Nanobody variants against a Bacillaceae shikimate kinase

The starting design was a 125-residue nanobody modelled against shikimate kinase from Bacillaceae, with its three CDR loops gathered around the target's C-terminal helix and the neighbouring strand. All structures and effects described here were computed, and none rests on a binding measurement.

Target sequence: MMIKEKSLREKSIVFIGFMGVGKTTIGRLVAQNLYRSFIDIDEQIEKKFQMPVPDVFKLLGEPAFREKEKELVNKYANQSLKVISLGGGAFMQEEIRDVCLNNCTVFYLDMPWDSWKERIHLLMADRPVLQGRSLEDIEELFYSRQAAYASHHSKVTIGKDSPEEIADYITNSLKTAWKLYE

Starting design: QVQLQESGGGLVQAGGSLRLSCTTSGFTSNLYVISWFRQAPGEEREFVGAIFVLIDLPDYADSVEGRFTISRDNAKNTFYLQMNSLKTEDTAVYYCARLDRPRKPTRPPEPFDVWGQGTQVTVSS

Predicted structure:
């Protein structure tokens, strides 16, 4: 059992950011590159409740979702050698921020609002927190969550580069930091 | 098109500080590494430190860890090497270099694709 600070190379890697910025896509590619398990917390929540996230919100409510989210993040963030993607609202919970920042290497995937809003129609069906809101309300949500994301180890501004290029870059930077040159 | 220009070198007493600048132009992506190298007379070029620009992740040679810091000013398209607690062994020509889209973990100095002209740092005892 590990009860003290893990070495940098052993720490799990966590991707945070607003919904739809590519956390799962980039996270899965980084996990593949590092030969690590990939954990999507929203998928784990769906497995535990045996229903899609929108149905969890509709039938059980947001508080039940957030409590399970906290439980699962605590489980996986205390493990080594994982790559974990968090749902867009997860970092609003202080306990999640604390466990991730203390035990993991946290990458914030930052996408400018203008770039993000061009994708809004692709995101609405799977994101209950967006449904029934005006564009102004969604923009307010977007910026209100940015303060929580300020607590991270590395920021990655998502532009026009492909997920594969970004994942390769992150992987090579991590291996450099771990002194894995050959 | 892509250019790097170092400046800020000079003569400094041991124990002193100096800040080098690397001004960049012509860059089209943030998927690159900026690195500092140095070369003393009759010696091979030596890695000093690097920064993975997109994620703001620095890495330093053991010989300079804790004394040197890489930072940047995006508004000026400039990277800095802050050198503190300088030793006579730090005397060298300092170069900044770019590696675009690294294909493997970055080790000195291959295959950095753009180099500056260098700036002399002399540390007197």
């Amino acid at each position: 059992m590990m009860i003290k600070e893990k070495s940098l190379r052993e720490k799990s890697i966590v991707f945070i950011g607003f919904m739809g910025v590519g956390k799962t896509t980039i996270g899965r590619l980084v996990a593949q590159n590092l030969y690590r398990s990939f954990i999507d917390i929203d998928e784990q929540i769906e497995k535990k409740f045996q229903m899609p996230v929108p149905d969890v919100f509709k039938l059980l409510g947001e508080p039940a979702f957030r409590e399970k989210e906290k439980e699962l993040v605590n489980k996986y963030a205390n493990q080594s050698l994982k790559v974990i993607s968090l749902g867009g609202g997860a970092f609003m919970q202080e306990e999640i921020r604390d466990v991730c920042l203390n035990n993991c290497t946290v990458f914030y995937l930052d996408m400018p609002w203008d770039s993000w809003k061009e994708r809004i129609h692709l995101l609405m069906a799977d994101r209950p927190v967006l449904q029934g809101r005006s564009l102004e309300d969604i923009e307010e949500l977007f910026y209100s969550r940015q303060a929580a994301y300020a607590s991270h180890h590395s920021k990655v501004t998502i532009g026009k580069d492909s997920p594969e290029e970004i994942a390769d870059y992150i992987t090579n930077s991590l291996k450099t930091a771990w002194k894995l040159y050959e | 098109q892509v250019q790097l220009q170092e400046s800020g070198g000079g003569l400094v007493q041991a124990g002193g500080s100096l800040r080098l600048s690397c001004t960049t132009s012509g860059f089209t992506s943030n998927l690159y590494v900026i690195s500092w190298f140095r070369q003393a007379p009759g010696e091979e070029r030596e890695f000093v430190g690097a920064i993975f620009v997109l994620i703001d992740l620095p890495d330093y040679a053991d010989s300079v860890e804790g004394r040197f810091t890489i930072s940047r000013d995006n508004a000026k398209n400039t990277f800095y090497l802050q050198m503190n607690s300088l030793k006579t062994e730090d005397t060298a020509v300092y170069y900044c270099a770019r590696l675009d889209r690294p294909r493997k973990p970055t080790r000195p100095p291959e295959p950095f694709d753009v180099w500056g002209q260098g700036t002399q740092v002399t540390v007197s005892s």

Residues are numbered sequentially along each chain, not by an antibody scheme. Target Tyr169 lay at the centre of the site, contacted by all three loops. CDR2 reached from the helix to target Phe107 and Val156, while CDR3 ran from target Asp161 and Glu165 to Tyr181. This design was the first baseline.

The first variant carried F52Y in CDR2, where the phenylalanine rested against target Tyr169, Asn172, Ser173 and Thr176. The mutation was predicted to boost binding and joined the baseline. Tyr52 kept only Tyr169 and Ser173, but binder Ile55 and Pro105 gained backbone hydrogen bonds to target Ser154 and Glu182. Other contacts lapsed, so the benefit may have come from an overall resettling of the loops.

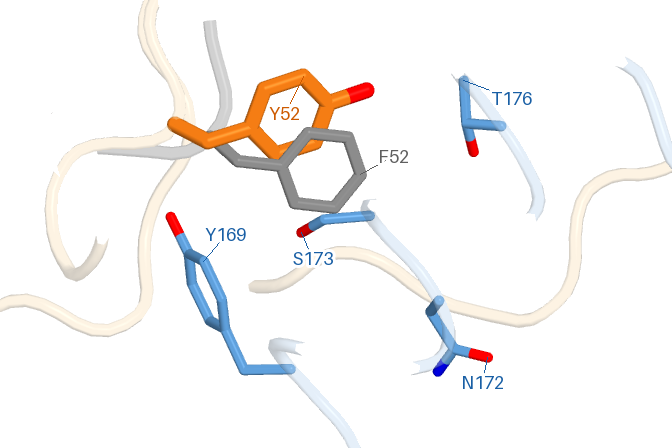
F52Y beside target Tyr169, Asn172, Ser173 and Thr176, with the old side chain gray, the new one orange and target residues blue. Throughout, dashed lines are the polar contacts of just the one model drawn; the description keeps to bonds found in a majority of the models.

L54G removed a CDR2 side chain that touched target Val156, Ile166 and Tyr169. Predicted binding improved, and the mutation was kept. Gly54 formed a backbone-to-backbone hydrogen bond with target Lys155, and binder Tyr52 gained a hydrogen bond to target Thr176. Being small and flexible, glycine probably let the loop approach the edge of the target strand.

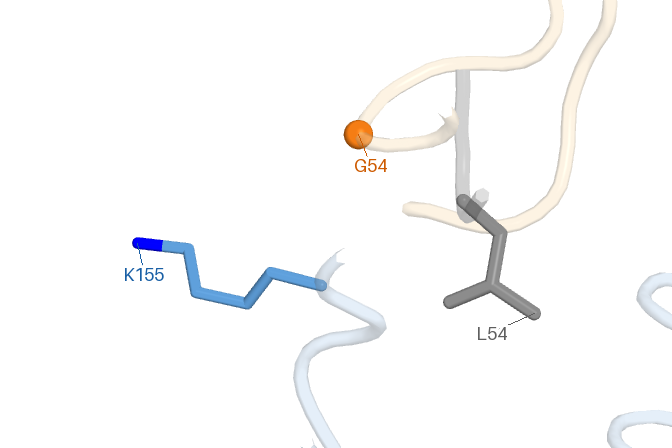
L54G near target Lys155, with the old binder laid onto the new pose.

In CDR1, L31Y replaced a leucine lying against target Asp161, Glu165, Ile166 and Tyr169. It was predicted to diminish binding sharply and was dropped. Tyr31 hydrogen-bonded to the backbone of target Thr157 and retained all those partners but Glu165. A rigid ring may have fitted poorly here, though the contacts alone did not explain so large a loss.

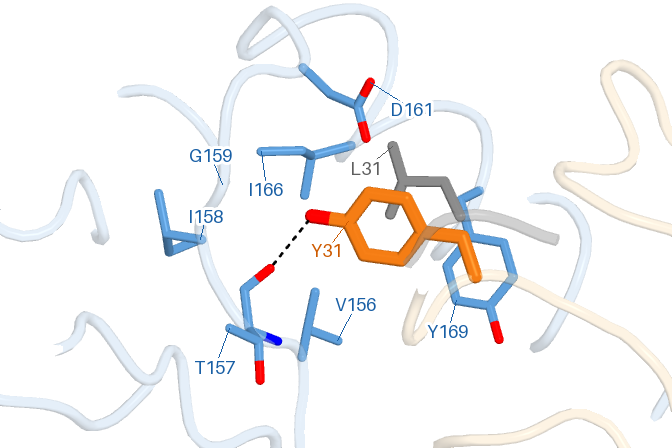
L31Y among target Thr157, Asp161, Ile166 and Tyr169.

R101N altered a CDR3 arginine that formed salt bridges with target Asp161 and Glu165. Computed binding was essentially unchanged, and the baseline kept arginine. Asn101 made no lasting contact, suggesting that the bridges contributed little on balance, as often happens when water competes for charged groups.

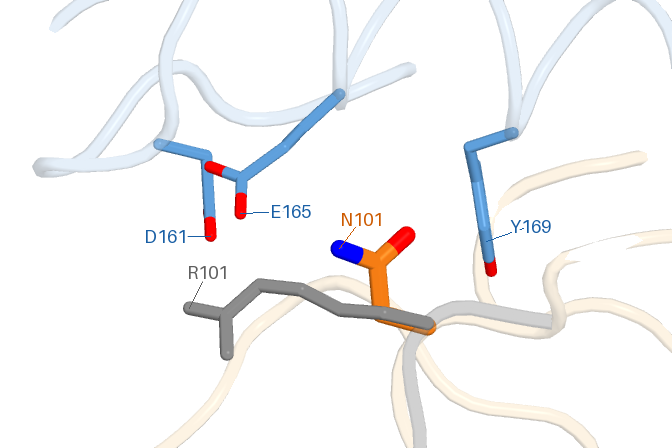
R101N with target Asp161, Glu165 and Tyr169.

Also in CDR3, R103P replaced an arginine that only grazed target Asn172. Predicted binding fell steeply, so the baseline stood. Proline grazed the same residue, but binder Gly54 and Asp56 lost their backbone hydrogen bonds to target Lys155 and Ser154. Its constrained backbone may have reshaped CDR3 and shifted CDR2 off the strand.

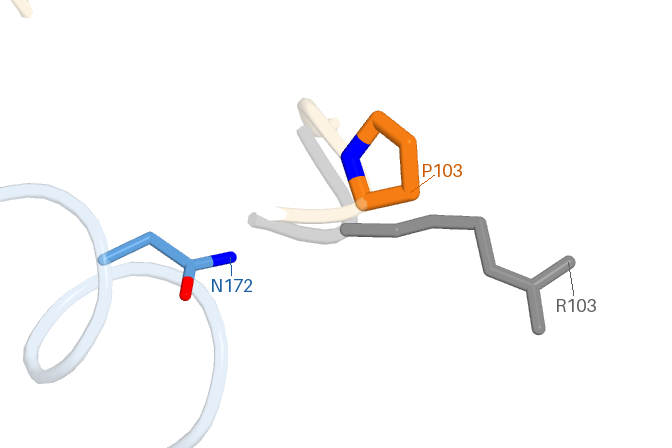
R103P next to target Asn172.

The next variant combined L31R, Y52F and P108G. Leu31 still touched target Asp161, Glu165, Ile166 and Tyr169, Tyr52 lay along the helix with its hydrogen bond to target Thr176, and Pro108 had no stable partner. Together the mutations were predicted to boost binding, and all three entered the baseline. Arg31 formed a salt bridge with target Asp161, hydrogen-bonded to the Thr157 backbone and stayed against Tyr169. Phe52 kept the helix packing without the hydrogen bond. Binder Tyr60 and Arg103 gained backbone hydrogen bonds to target Lys179 and Asn172, while binder Arg101 lost its bridge to target Glu165. Arginine plausibly suited this acidic patch, but no single mutation could be credited.

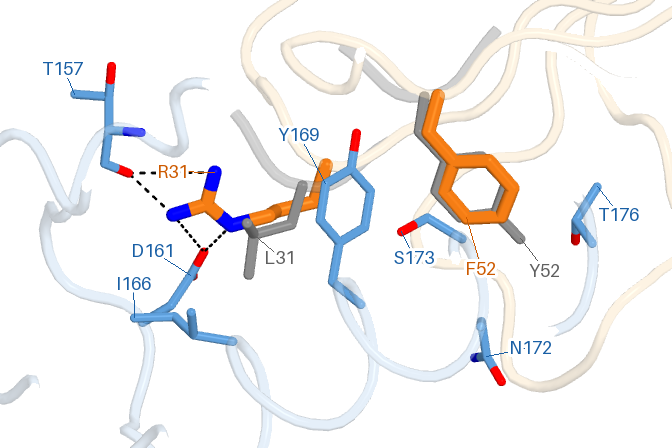
L31R and Y52F with target Thr157, Asp161, Tyr169 and Thr176.

F52T, D59L and P105I were then made together. Phe52 covered the target helix from Tyr169 to Thr176, Asp59 had a salt bridge to target Lys179 and a hydrogen bond to Tyr181, and Pro105 leaned on target Lys175, Thr176 and Tyr181. The combination was predicted to diminish binding greatly and was set aside. The nanobody could no longer be placed reliably. Loss of the aromatic ring, the charge or proline's rigidity could each have contributed.

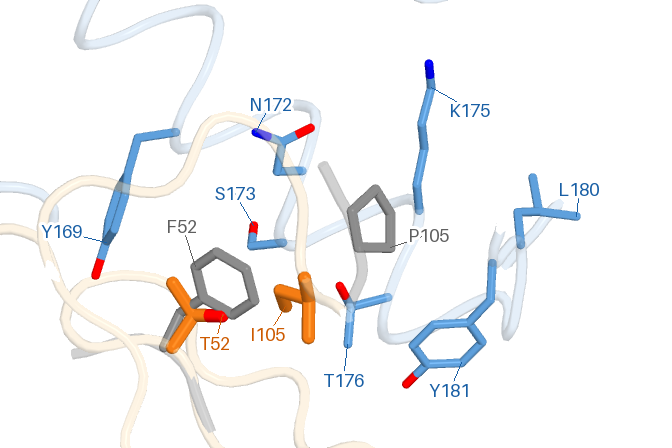
P105I and F52T laid onto the earlier design's pose, near target Tyr169, Lys175, Thr176 and Tyr181.

I55Q changed a CDR2 isoleucine nestled among target Phe107, Ser154, Val156, Tyr169 and Ser173. A large drop in predicted binding followed, and isoleucine stayed. No dependable binding geometry emerged. This largely hydrophobic pocket probably could not repay a polar amide for the water it would have to shed.

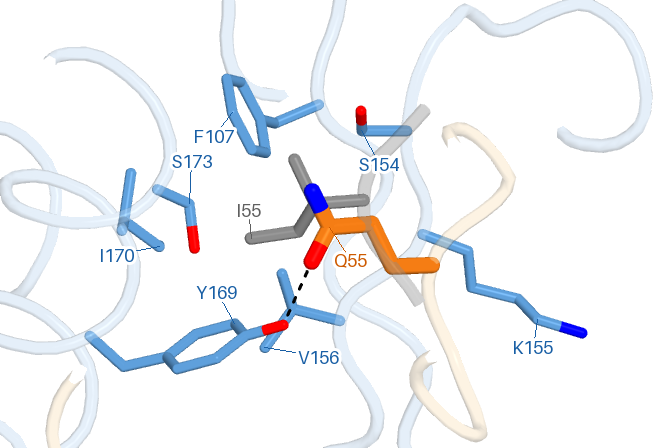
I55Q among target Phe107, Val156, Tyr169 and Ser173.

P111V replaced a CDR3 proline with no persistent target contact. The prediction hardly moved, and the baseline was retained. Valine did not engage the target either, and the loop apparently tolerated both residues.

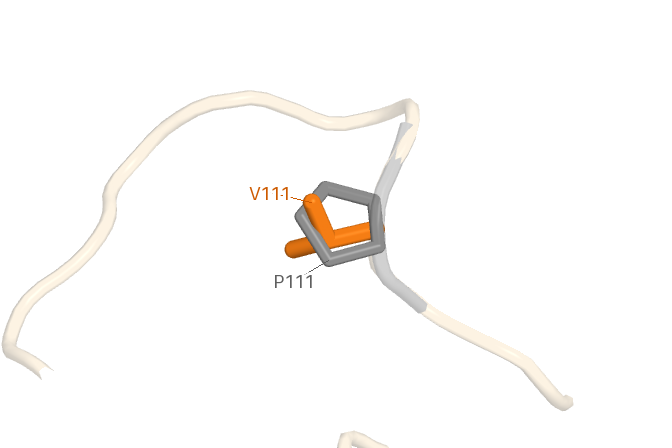
P111V, with no target residue close enough to be drawn.

P102Y changed a CDR3 proline that sat on target Tyr169 and made a backbone hydrogen bond to Asn172. This was predicted to diminish binding severely and was not kept. The modelled placement was too uncertain to read contacts from. Tyrosine may have been too bulky against the helix, or the loop may have needed proline's stiffness.

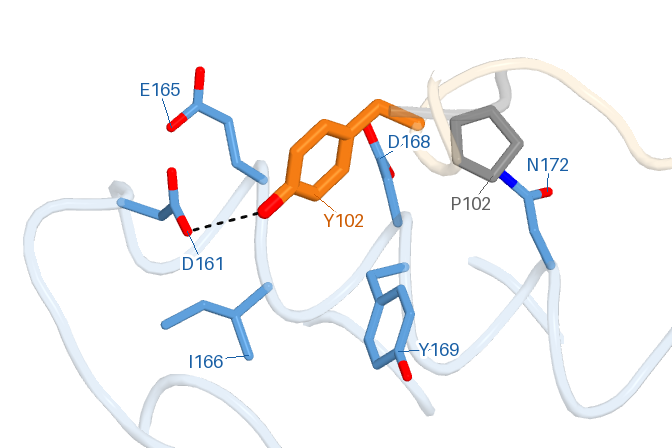
P102Y near target Glu165, Asp168, Tyr169 and Asn172.

Another variant joined F52Y, I55Q and R101H, altering the ring on the target helix, the isoleucine beside target Phe107 and the arginine paired with target Asp161. Computed binding was far weaker, and none was carried forward. The complex had no trustworthy arrangement. I55Q was the likeliest cause, having produced a large loss alone, whereas tyrosine at 52 and a substitution at 101 had been accommodated in earlier backgrounds.

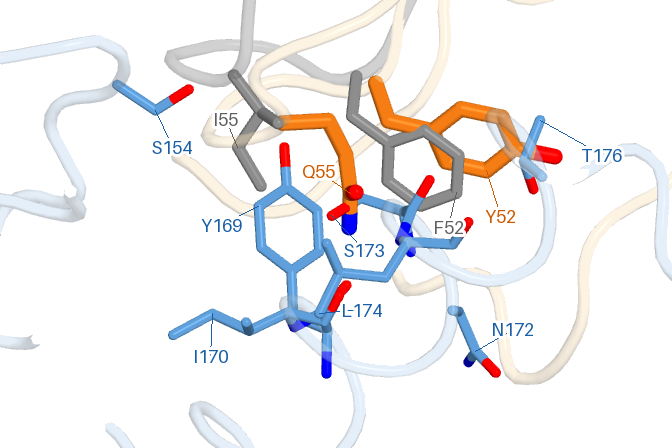
I55Q and F52Y laid onto the earlier design's pose, near target Ser154, Tyr169, Ser173 and Thr176.

D56S, P102H and T106M came as a set. Asp56 had a backbone hydrogen bond to target Ser154, Pro102 met target Tyr169 and Asn172, and Thr106 just brushed target Tyr181. The set was predicted to diminish binding strongly, leaving the baseline in place. With no reliable pose, the cause remained open, although the P102Y result pointed toward loss of that proline.

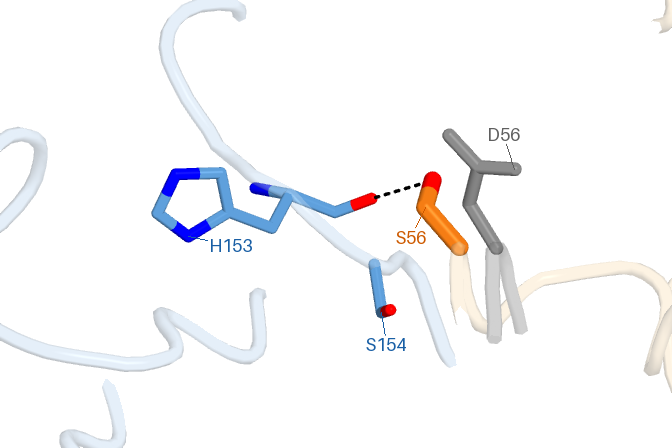
D56S beside target His153 and Ser154.

G54L put leucine back where glycine paired with the backbone of target Lys155. Predicted binding dropped heavily, and glycine was retained. The nanobody's position became uncertain, although leucine had been accommodated in the starting design. Both comparisons favored glycine, probably because a side chain here hindered close approach to the strand.

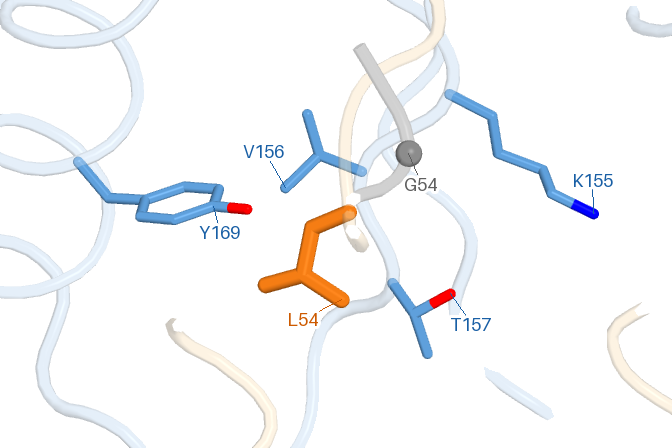
G54L with target Lys155, Val156, Thr157 and Tyr169.

R31M replaced the CDR1 arginine that engaged target Thr157, Asp161 and Tyr169. Binding was predicted to stay about level, so arginine remained. Methionine gave up the polar interactions and lay against target Asp161, Glu165, Ile166 and Tyr169, as leucine had. Flexible nonpolar packing apparently could stand in for the charge.

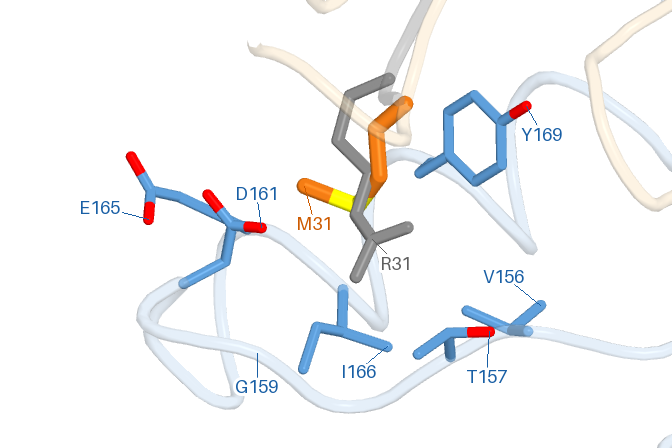
R31M among target Thr157, Asp161, Glu165, Ile166 and Tyr169.

D59Y exchanged the CDR2 aspartate that touched target Thr176, paired with Lys179 and hydrogen-bonded to Tyr181. It was predicted to diminish binding by a wide margin and was discarded. No well-defined complex resulted. Tyrosine could not supply the salt bridge and may also have crowded the end of the helix.

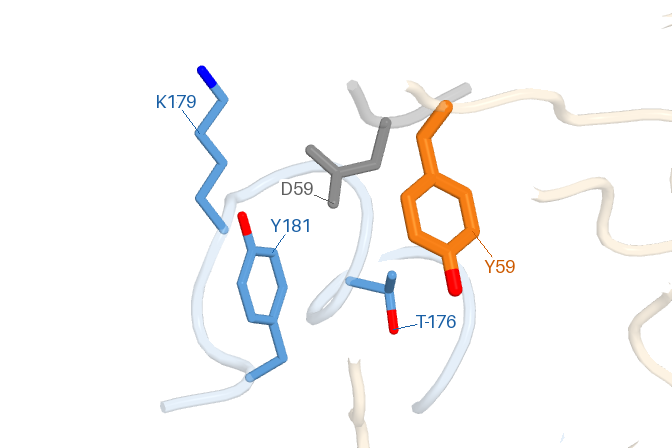
D59Y near target Thr176, Lys179 and Tyr181.

The best design overall was the baseline established by L31R, Y52F and P108G. With position 52 back at phenylalanine, it differed from the start by L31R, L54G and P108G. Its predicted binding was far better than the starting design's, and its interface was modelled with confidence.

Final design: QVQLQESGGGLVQAGGSLRLSCTTSGFTSNRYVISWFRQAPGEEREFVGAIFVGIDLPDYADSVEGRFTISRDNAKNTFYLQMNSLKTEDTAVYYCARLDRPRKPTRGPEPFDVWGQGTQVTVSS

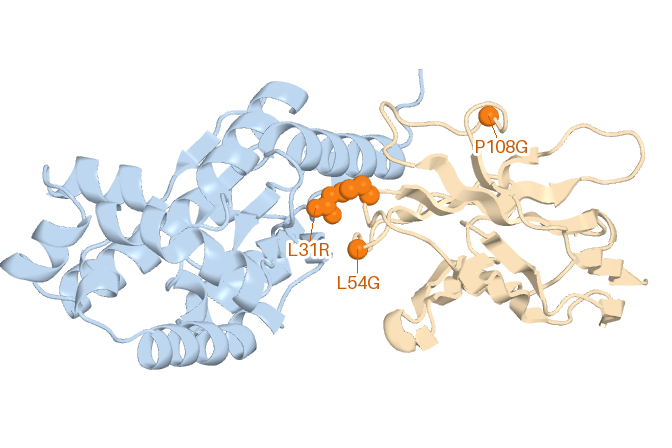
The final complex, with the target pale blue, the binder pale orange and side chains that differ from the start as orange spheres.

Against this target, the predictions favored a binder that surrounded target Tyr169 while pairing its CDR2 backbone with the strand at target Ser154 and Lys155. On the binder, that meant glycine at 54, hydrophobic isoleucine at 55, proline at 102 against the helix, and aspartate at 59 facing target Lys179. Position 52 accepted either phenylalanine or tyrosine, and position 31 suited a long, flexible arginine or methionine. Positions 101 and 111 each tolerated the substitution tried alone there. The predictions argued against tyrosine at 31, 59 or 102, leucine at 54, a polar amide at 55, and proline at 103, even though the arginine there scarcely met the target when that mutation was tried.